# A nanobody against ribosomal protein bS18 alanine N-acetyltransferase

A loop phenylalanine, met by two phenylalanines from the starting nanobody, marks this site on the bacterial [ribosomal protein bS18]-alanine N-acetyltransferase. All structures and binding changes here come from computation, not measurement.

Target: MIRRDMREVLDIEQEAFEFPWSDEDFTRCLRQRNCIGMVAEAGDSVVAFMIYELHRSRLHVLNFAVARSHRRYGIGTRMMEKLVGKLTPERRSRIVLEVRETNLPAQLFFRALGFRATSVLRDFYQDTTEDAYLMHYVSLGAAVGQPLPRRMAG

Starting nanobody: QVQLVESGGGLVQAGGSLRLSCAASGSDDDIFQMGWYRQAPGKQREVVATSTRTGRTYYADSVKGRFTISRDNDKNTVDLQMNNLKPEDTADYYCRAFTLNVGGNADDYWGQGTQVTVSS

Co-folded model of the target and the binder:
Amino acid sequence: MIRRDMREVLDIEQEAFEFPWSDEDFTRCLRQRNCIGMVAEAGDSVVAFMIYELHRSRLHVLNFAVARSHRRYGIGTRMMEKLVGKLTPERRSRIVLEVRETNLPAQLFFRALGFRATSVLRDFYQDTTEDAYLMHYVSLGAAVGQPLPRRMAG
Amino acid sequence: QVQLVESGGGLVQAGGSLRLSCAASGSDDDIFQMGWYRQAPGKQREVVATSTRTGRTYYADSVKGRFTISRDNDKNTVDLQMNNLKPEDTADYYCRAFTLNVGGNADDYWGQGTQVTVSS
């Protein structure tokens, strides 16, 4: 994600969220060395973006949206799969994110990708005073304890 | 476990200023959001200002332009500079922190509070 993407990212953000990030919010975040922006393009147009932070043991998704015109074409899935591909058991083994308690489509989307809710953050969203669910994806071989058996070969 | 200790409260005349500070200690957990809340007698607790680790802020409408929140990630402190104080700012002020441990589980912690009294 580069600065010339910013207009299109802001348009997607504004259409996607009731309480969107401002230009300053994106700029401040992306000036941080551990804050990474990623876009998906269709032709010459930006159609999705993701902002995440690099931490010692995890990736923390701060913002993620797909343009309304391009939803349900698997773009969000492909972007998240790219992020999952950055995980390693030895360093960053998990992705975490917050989802509004009222945002069932997002909750179901992340659950279908293998995320699980692990915590409730009461009154986390100041604009609506609603709770957040903290959701996690843990890479294979890095889960606390043994990896879960998936299925038998057969 | 995270412990939050507030300081800087006191008595001040209307139009004056105070600076509140909150220090977090007791854990290596990642503190990804800190903020200030307040509760006046007989009223519900309300958000005053919050800051993320990257400096994204929120301010209640009643304090915009008068209060400034700032965070020092190295010291795990969050300060609230309160200018042009009004009697309606009188309240107990509480620090809150949202934490994330190495296992990826989150929690939130509250300080004990510090009293701000603004006299007319």

Numbering is sequential along each chain, with no antibody scheme. Each candidate is built from the running best and compared with it.

## CDR1 and CDR3 around target F124

Problem: Is the F32Y variant predicted to bind weaker than the running best, or stronger?

Solution: Weaker, the prediction says. Binder F32, in CDR1, rests against target H60, L121 and F124. Tyrosine yields no reliable pose; perhaps its hydroxyl finds no room.

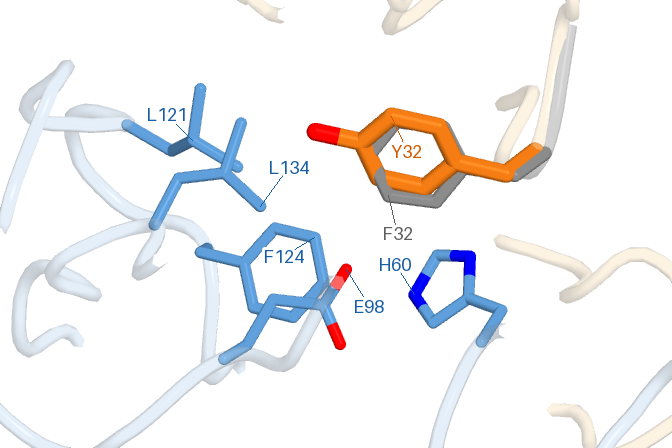
F32Y near target H60, L121 and F124, with the old side chain gray, the new one orange and target residues blue. These views use one predicted model apiece and draw its polar contacts as dashes; the discussion ignores those that don't recur across predictions.

Problem: Characterise the effect of F98I on predicted binding.

Solution: Unfavourable: predicted binding suffers. Binder F98, in CDR3, lies against target L121 and F124. With isoleucine the pose is uncertain, suggesting that hydrophobicity alone cannot replace the flat ring.

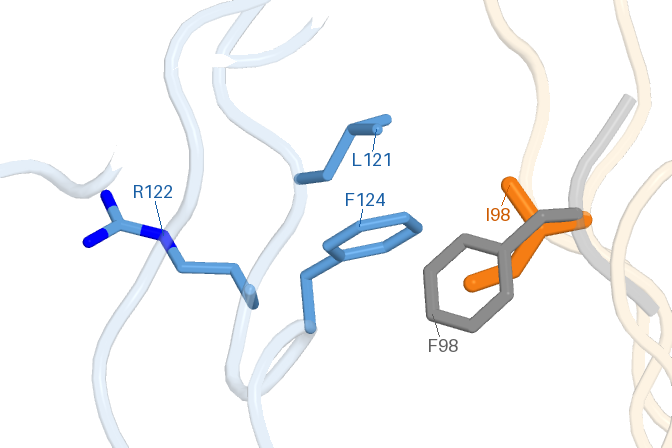
F98I near target L121, R122 and F124.

Problem: Describe the change in predicted affinity from F32Q/A106V.

Solution: Predicted affinity falls sharply. Both original residues touch target L121, and the variant has no dependable pose. Glutamine adds polarity and valine adds bulk in CDR3, but their effects cannot be separated.

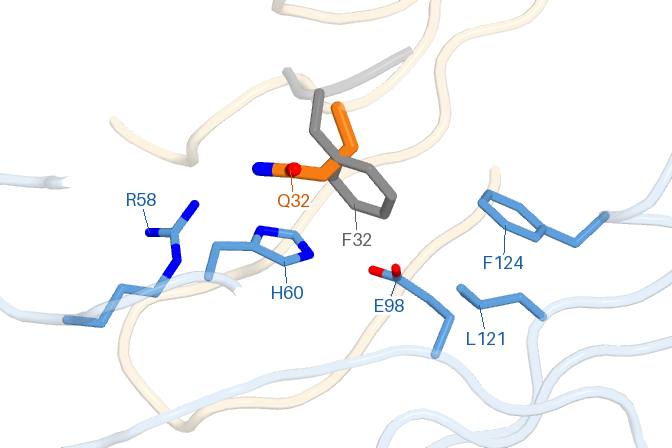
F32Q laid onto the earlier pose, near target H60, L121 and F124.

Problem: Is F98E worth pursuing for binding?

Solution: No, it is predicted to bind far worse, and no trustworthy pose emerges. A charge where the ring met target L121 and F124 probably costs more than isoleucine's altered shape.

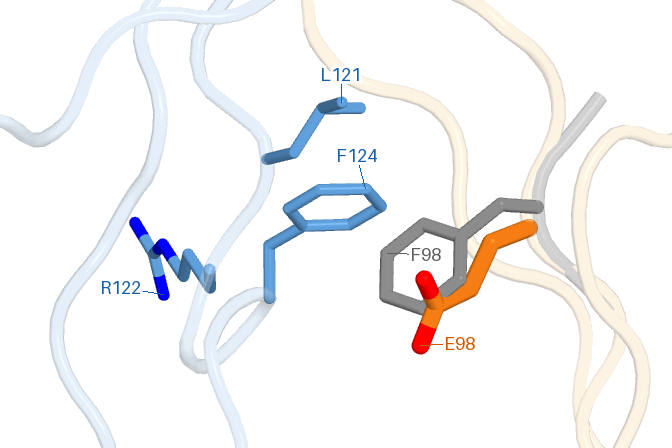
F98E laid onto the earlier pose, near target L121, R122 and F124.

Problem: Is F32M expected to weaken or strengthen binding?

Solution: It is expected to strengthen it, so F32M enters the running best. Methionine keeps target H60 but not the packing on L121 and F124, and binder L100 leaves target L134. These losses do not explain the gain; a flexible nonpolar chain may simply fit more comfortably.

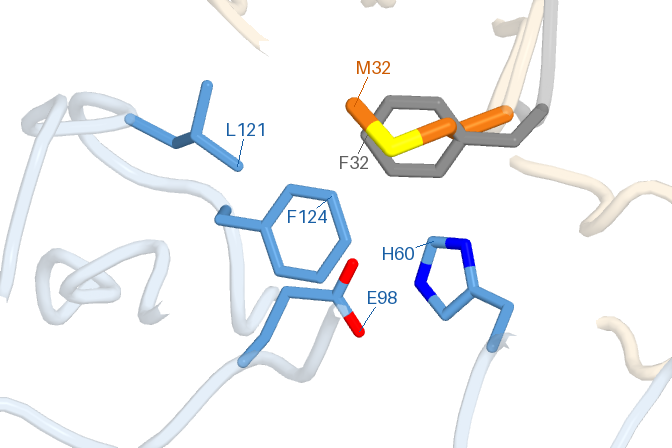
F32M near target H60, E98, L121 and F124.

## The T118 strand and the F124 loop

Problem: Characterise the effect of N105K.

Solution: Strongly unfavourable: predicted binding suffers badly. Binder N105, in CDR3, grazes target T118, S119 and H136. Lysine holds no lasting contact, and binder R53 leaves target H55. Positive charge may be unwelcome here.

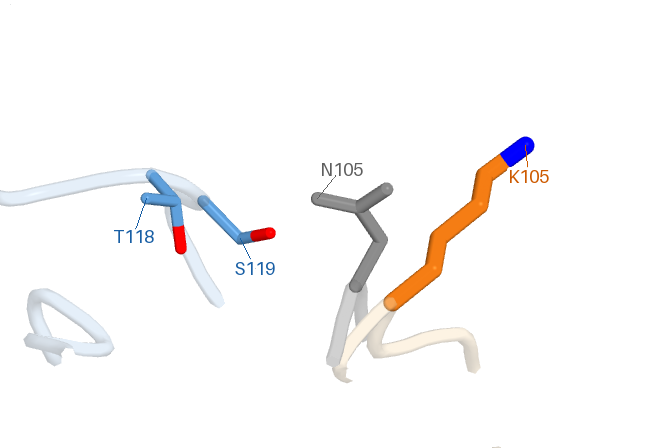
N105K near target T118 and S119.

Problem: How does predicted affinity respond to Q33R?

Solution: It holds about steady, so Q33 stays. Both side chains at this CDR1 position lie against target F124 and hydrogen-bond to its backbone. Arginine drops the bond to target Q126 at little apparent cost.

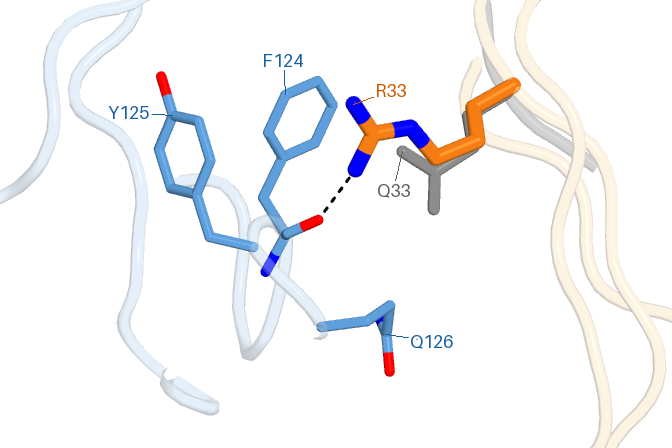
Q33R near target F124, Y125 and Q126.

Problem: Is N105Y worth pursuing?

Solution: Yes, it is predicted to bind far better and joins F32M in the running best. Tyrosine packs against target T118, which asparagine only brushed. Binder G104 switches its backbone hydrogen bond from target H136 to T118, binder V102 gains one to target R94, and binder M32 loosens from target H60. The ring plausibly seats CDR3 against the strand.

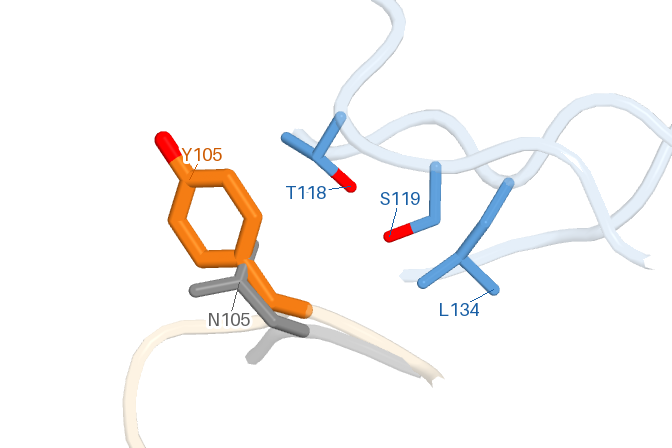
N105Y near target T118, S119 and L134.

Problem: Would the predicted binding of the Y58F variant be weaker or stronger?

Solution: Probably neither; the predictions are roughly equal, and tyrosine stays. Binder Y58, in CDR2, leans on target Q126. Phenylalanine does too and also reaches D127, so the hydroxyl seems dispensable.

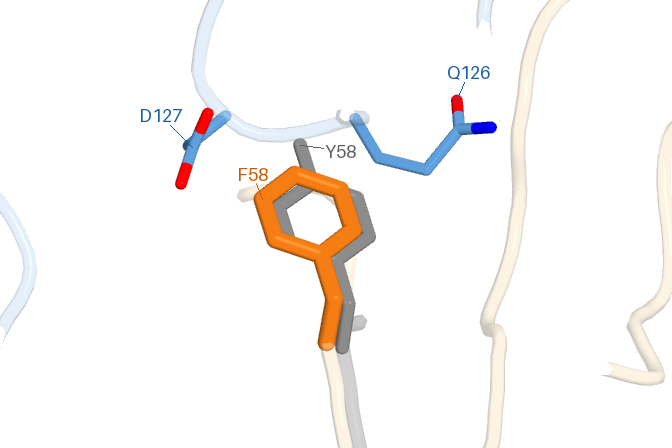
Y58F near target Q126 and D127.

Problem: Characterise the effect of the reversion M32F.

Solution: Unfavourable: predicted binding suffers. Methionine by now only skims target H60, E98 and L121, whereas phenylalanine packs against H60, L121 and F124, and binder T54 gains target E53. However, binder Q33 and R56 lose hydrogen bonds to the backbone of target F124 and F19, respectively. The ring may gain contact at its neighbours' expense.

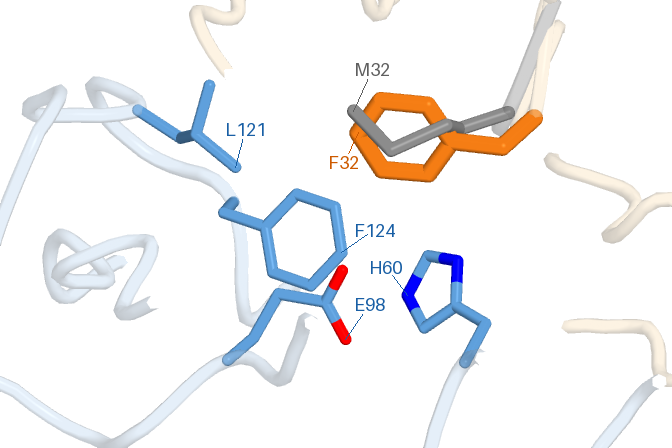
M32F near target H60, E98, L121 and F124.

Problem: Describe the change in predicted affinity from Y105R.

Solution: Predicted affinity falls steeply. Arginine gives up the packing on target T118 and merely grazes S119. Binder M32 regains target H60, but the hydrogen bonds from binder Q33 to target F124 and binder V102 to target R94 vanish. As with lysine, a flexible cation seems unsuited here.

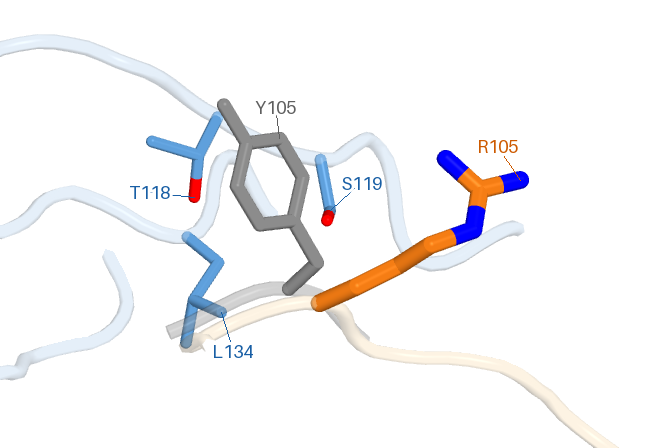
Y105R near target T118, S119 and L134.

## CDR2, from target Q126 to the D25 helix

Problem: Is Y58M worth pursuing?

Solution: No, it is expected to bind worse. Methionine still meets target Q126, but binder T50 loses that residue and binder R53 loses target H55. Since phenylalanine is tolerated, a ring may help position CDR2.

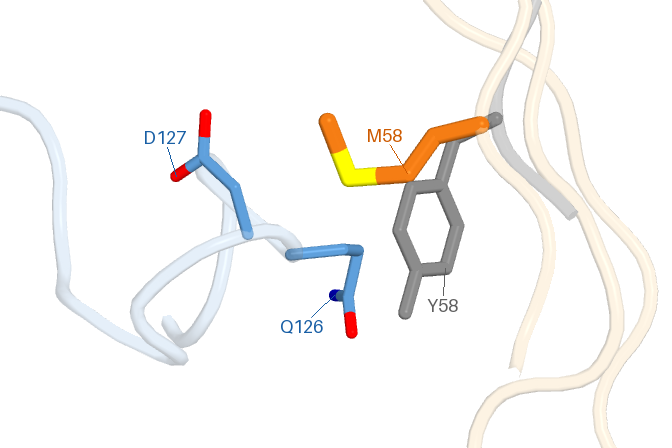
Y58M near target Q126 and D127.

Problem: Is G55I/Y58D expected to make binding weaker or stronger?

Solution: Much weaker, according to the prediction. In CDR2, binder G55 hardly touches target R28, while isoleucine packs against target D25 and C29. Aspartate nearly loses target Q126. Binder R53, R56 and V102 also shed contacts with target H55, D25 and R94, respectively. Either replacement could be responsible.

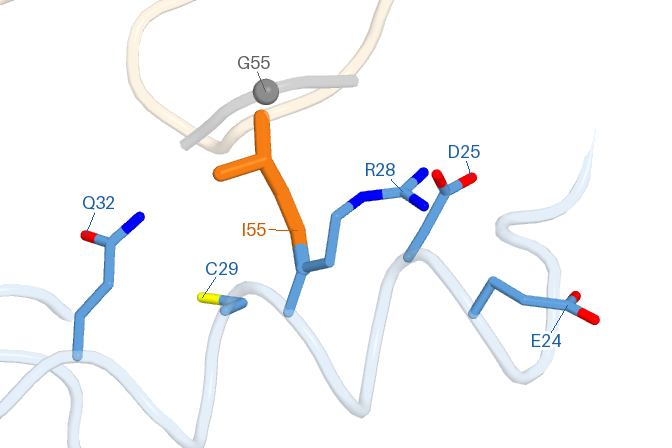
G55I near target D25, R28 and C29.

Problem: Characterise the effect of R56W.

Solution: Very unfavourable: predicted binding suffers greatly. Both residues at this CDR2 position lie against target W21 and D25, but only arginine forms a salt bridge with D25 and a hydrogen bond to the target F19 backbone. Binder T54 gains a backbone bond to target R28, while binder D30, Q33 and V102 lose contacts. Packing apparently cannot replace the charge pair.

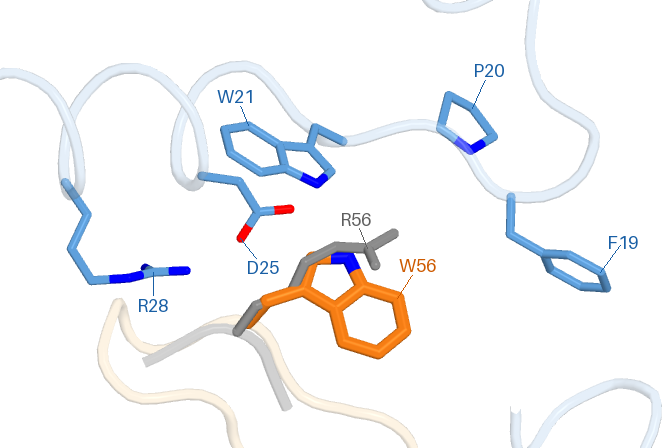
R56W near target F19, W21 and D25.

## CDR3 and its surroundings

Problem: What does D107F do to predicted affinity?

Solution: Predicted affinity falls. Binder D107 only brushes target L121, phenylalanine finds no stable partner, and binder M32 regains target H60. The contacts leave the decline unexplained.

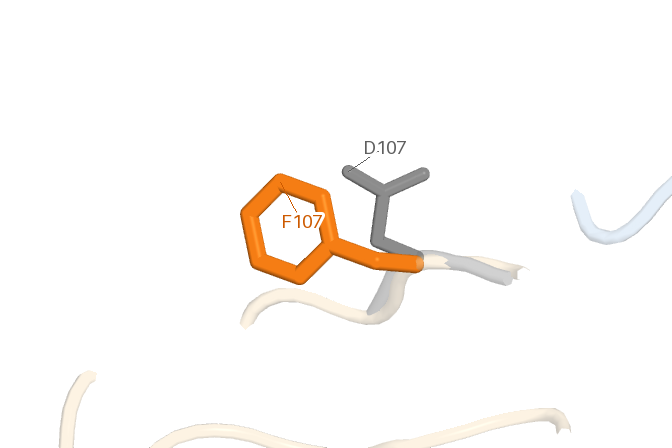
D107F, with no target residue close enough to draw.

Problem: Is Y58R/G104F worth pursuing?

Solution: No, it is predicted to bind far worse. The new arginine trades packing on target Q126 for a salt bridge with D127. Phenylalanine keeps glycine's backbone bond to target T118 and packs against target R58 and R94, but binder V102 loses its bond to R94. The new contacts evidently do not compensate, and neither replacement can be blamed alone.

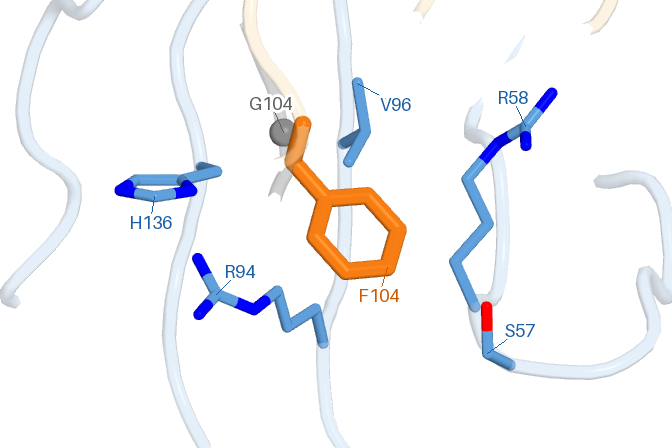
G104F near target R58, R94 and H136.

Problem: Would the predicted binding of the V102E/G104S variant be weaker or stronger?

Solution: Stronger, by prediction, and both replacements are kept. Serine retains the backbone bond to target T118, hydrogen-bonds to target R94 and H136, and packs against H136. Glutamate loses valine's backbone bond to R94 and only grazes it and target S57. Binder L100 regains target L134, while binder D30 stops packing on target R58. Serine's bonds are a plausible cause, but neither replacement is tested alone.

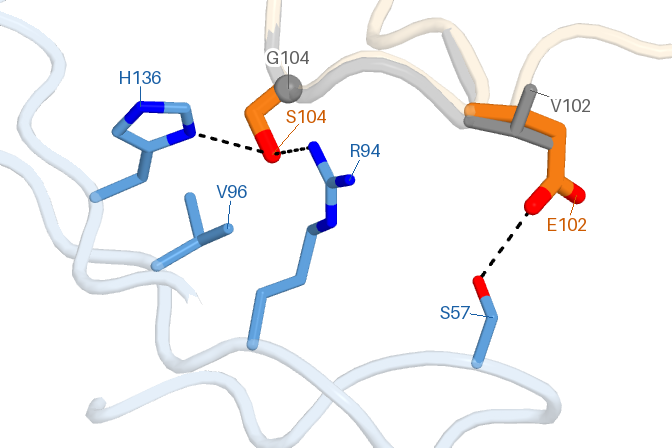
V102E/G104S near target S57, R94 and H136.

## What this target wants

The best design carries F32M/V102E/G104S/N105Y. It has a confidently modelled interface and is predicted to bind far better than the start.

Final nanobody: QVQLVESGGGLVQAGGSLRLSCAASGSDDDIMQMGWYRQAPGKQREVVATSTRTGRTYYADSVKGRFTISRDNDKNTVDLQMNNLKPEDTADYYCRAFTLNEGSYADDYWGQGTQVTVSS

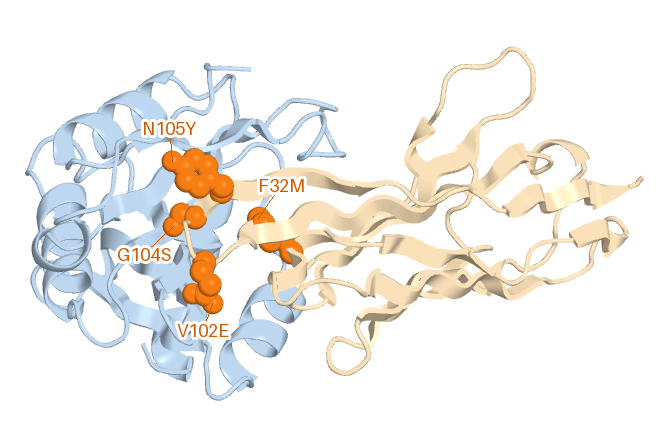
The final complex, with the target pale blue, the binder pale orange and side chains that differ from the start as orange spheres.

The predictions favour aromatic rings at three binder positions: phenylalanine at 98 against target L121 and F124, tyrosine at 105 against target T118 and P149, and tyrosine or phenylalanine at 58 against target Q126 and D127. At binder position 32, flexible methionine is preferred to a ring.

They also favour keeping binder R56 paired with target D25. Small, polar serine at binder position 104 suits target R94 and H136, though its support comes only alongside E102. Binder position 33 accepts glutamine or arginine, each bonding to the target F124 backbone. The salt bridge from binder D30 to target R58 and the bond from binder R96 to the target R122 backbone persist but are untested.

On the binder, the predictions argue against positive charge at 105, isoleucine or glutamate at 98, methionine at 58, tryptophan at 56 and phenylalanine at 107. Extra contact at one position is not enough: several candidates gain it while losing hydrogen bonds elsewhere, and are predicted to bind worse.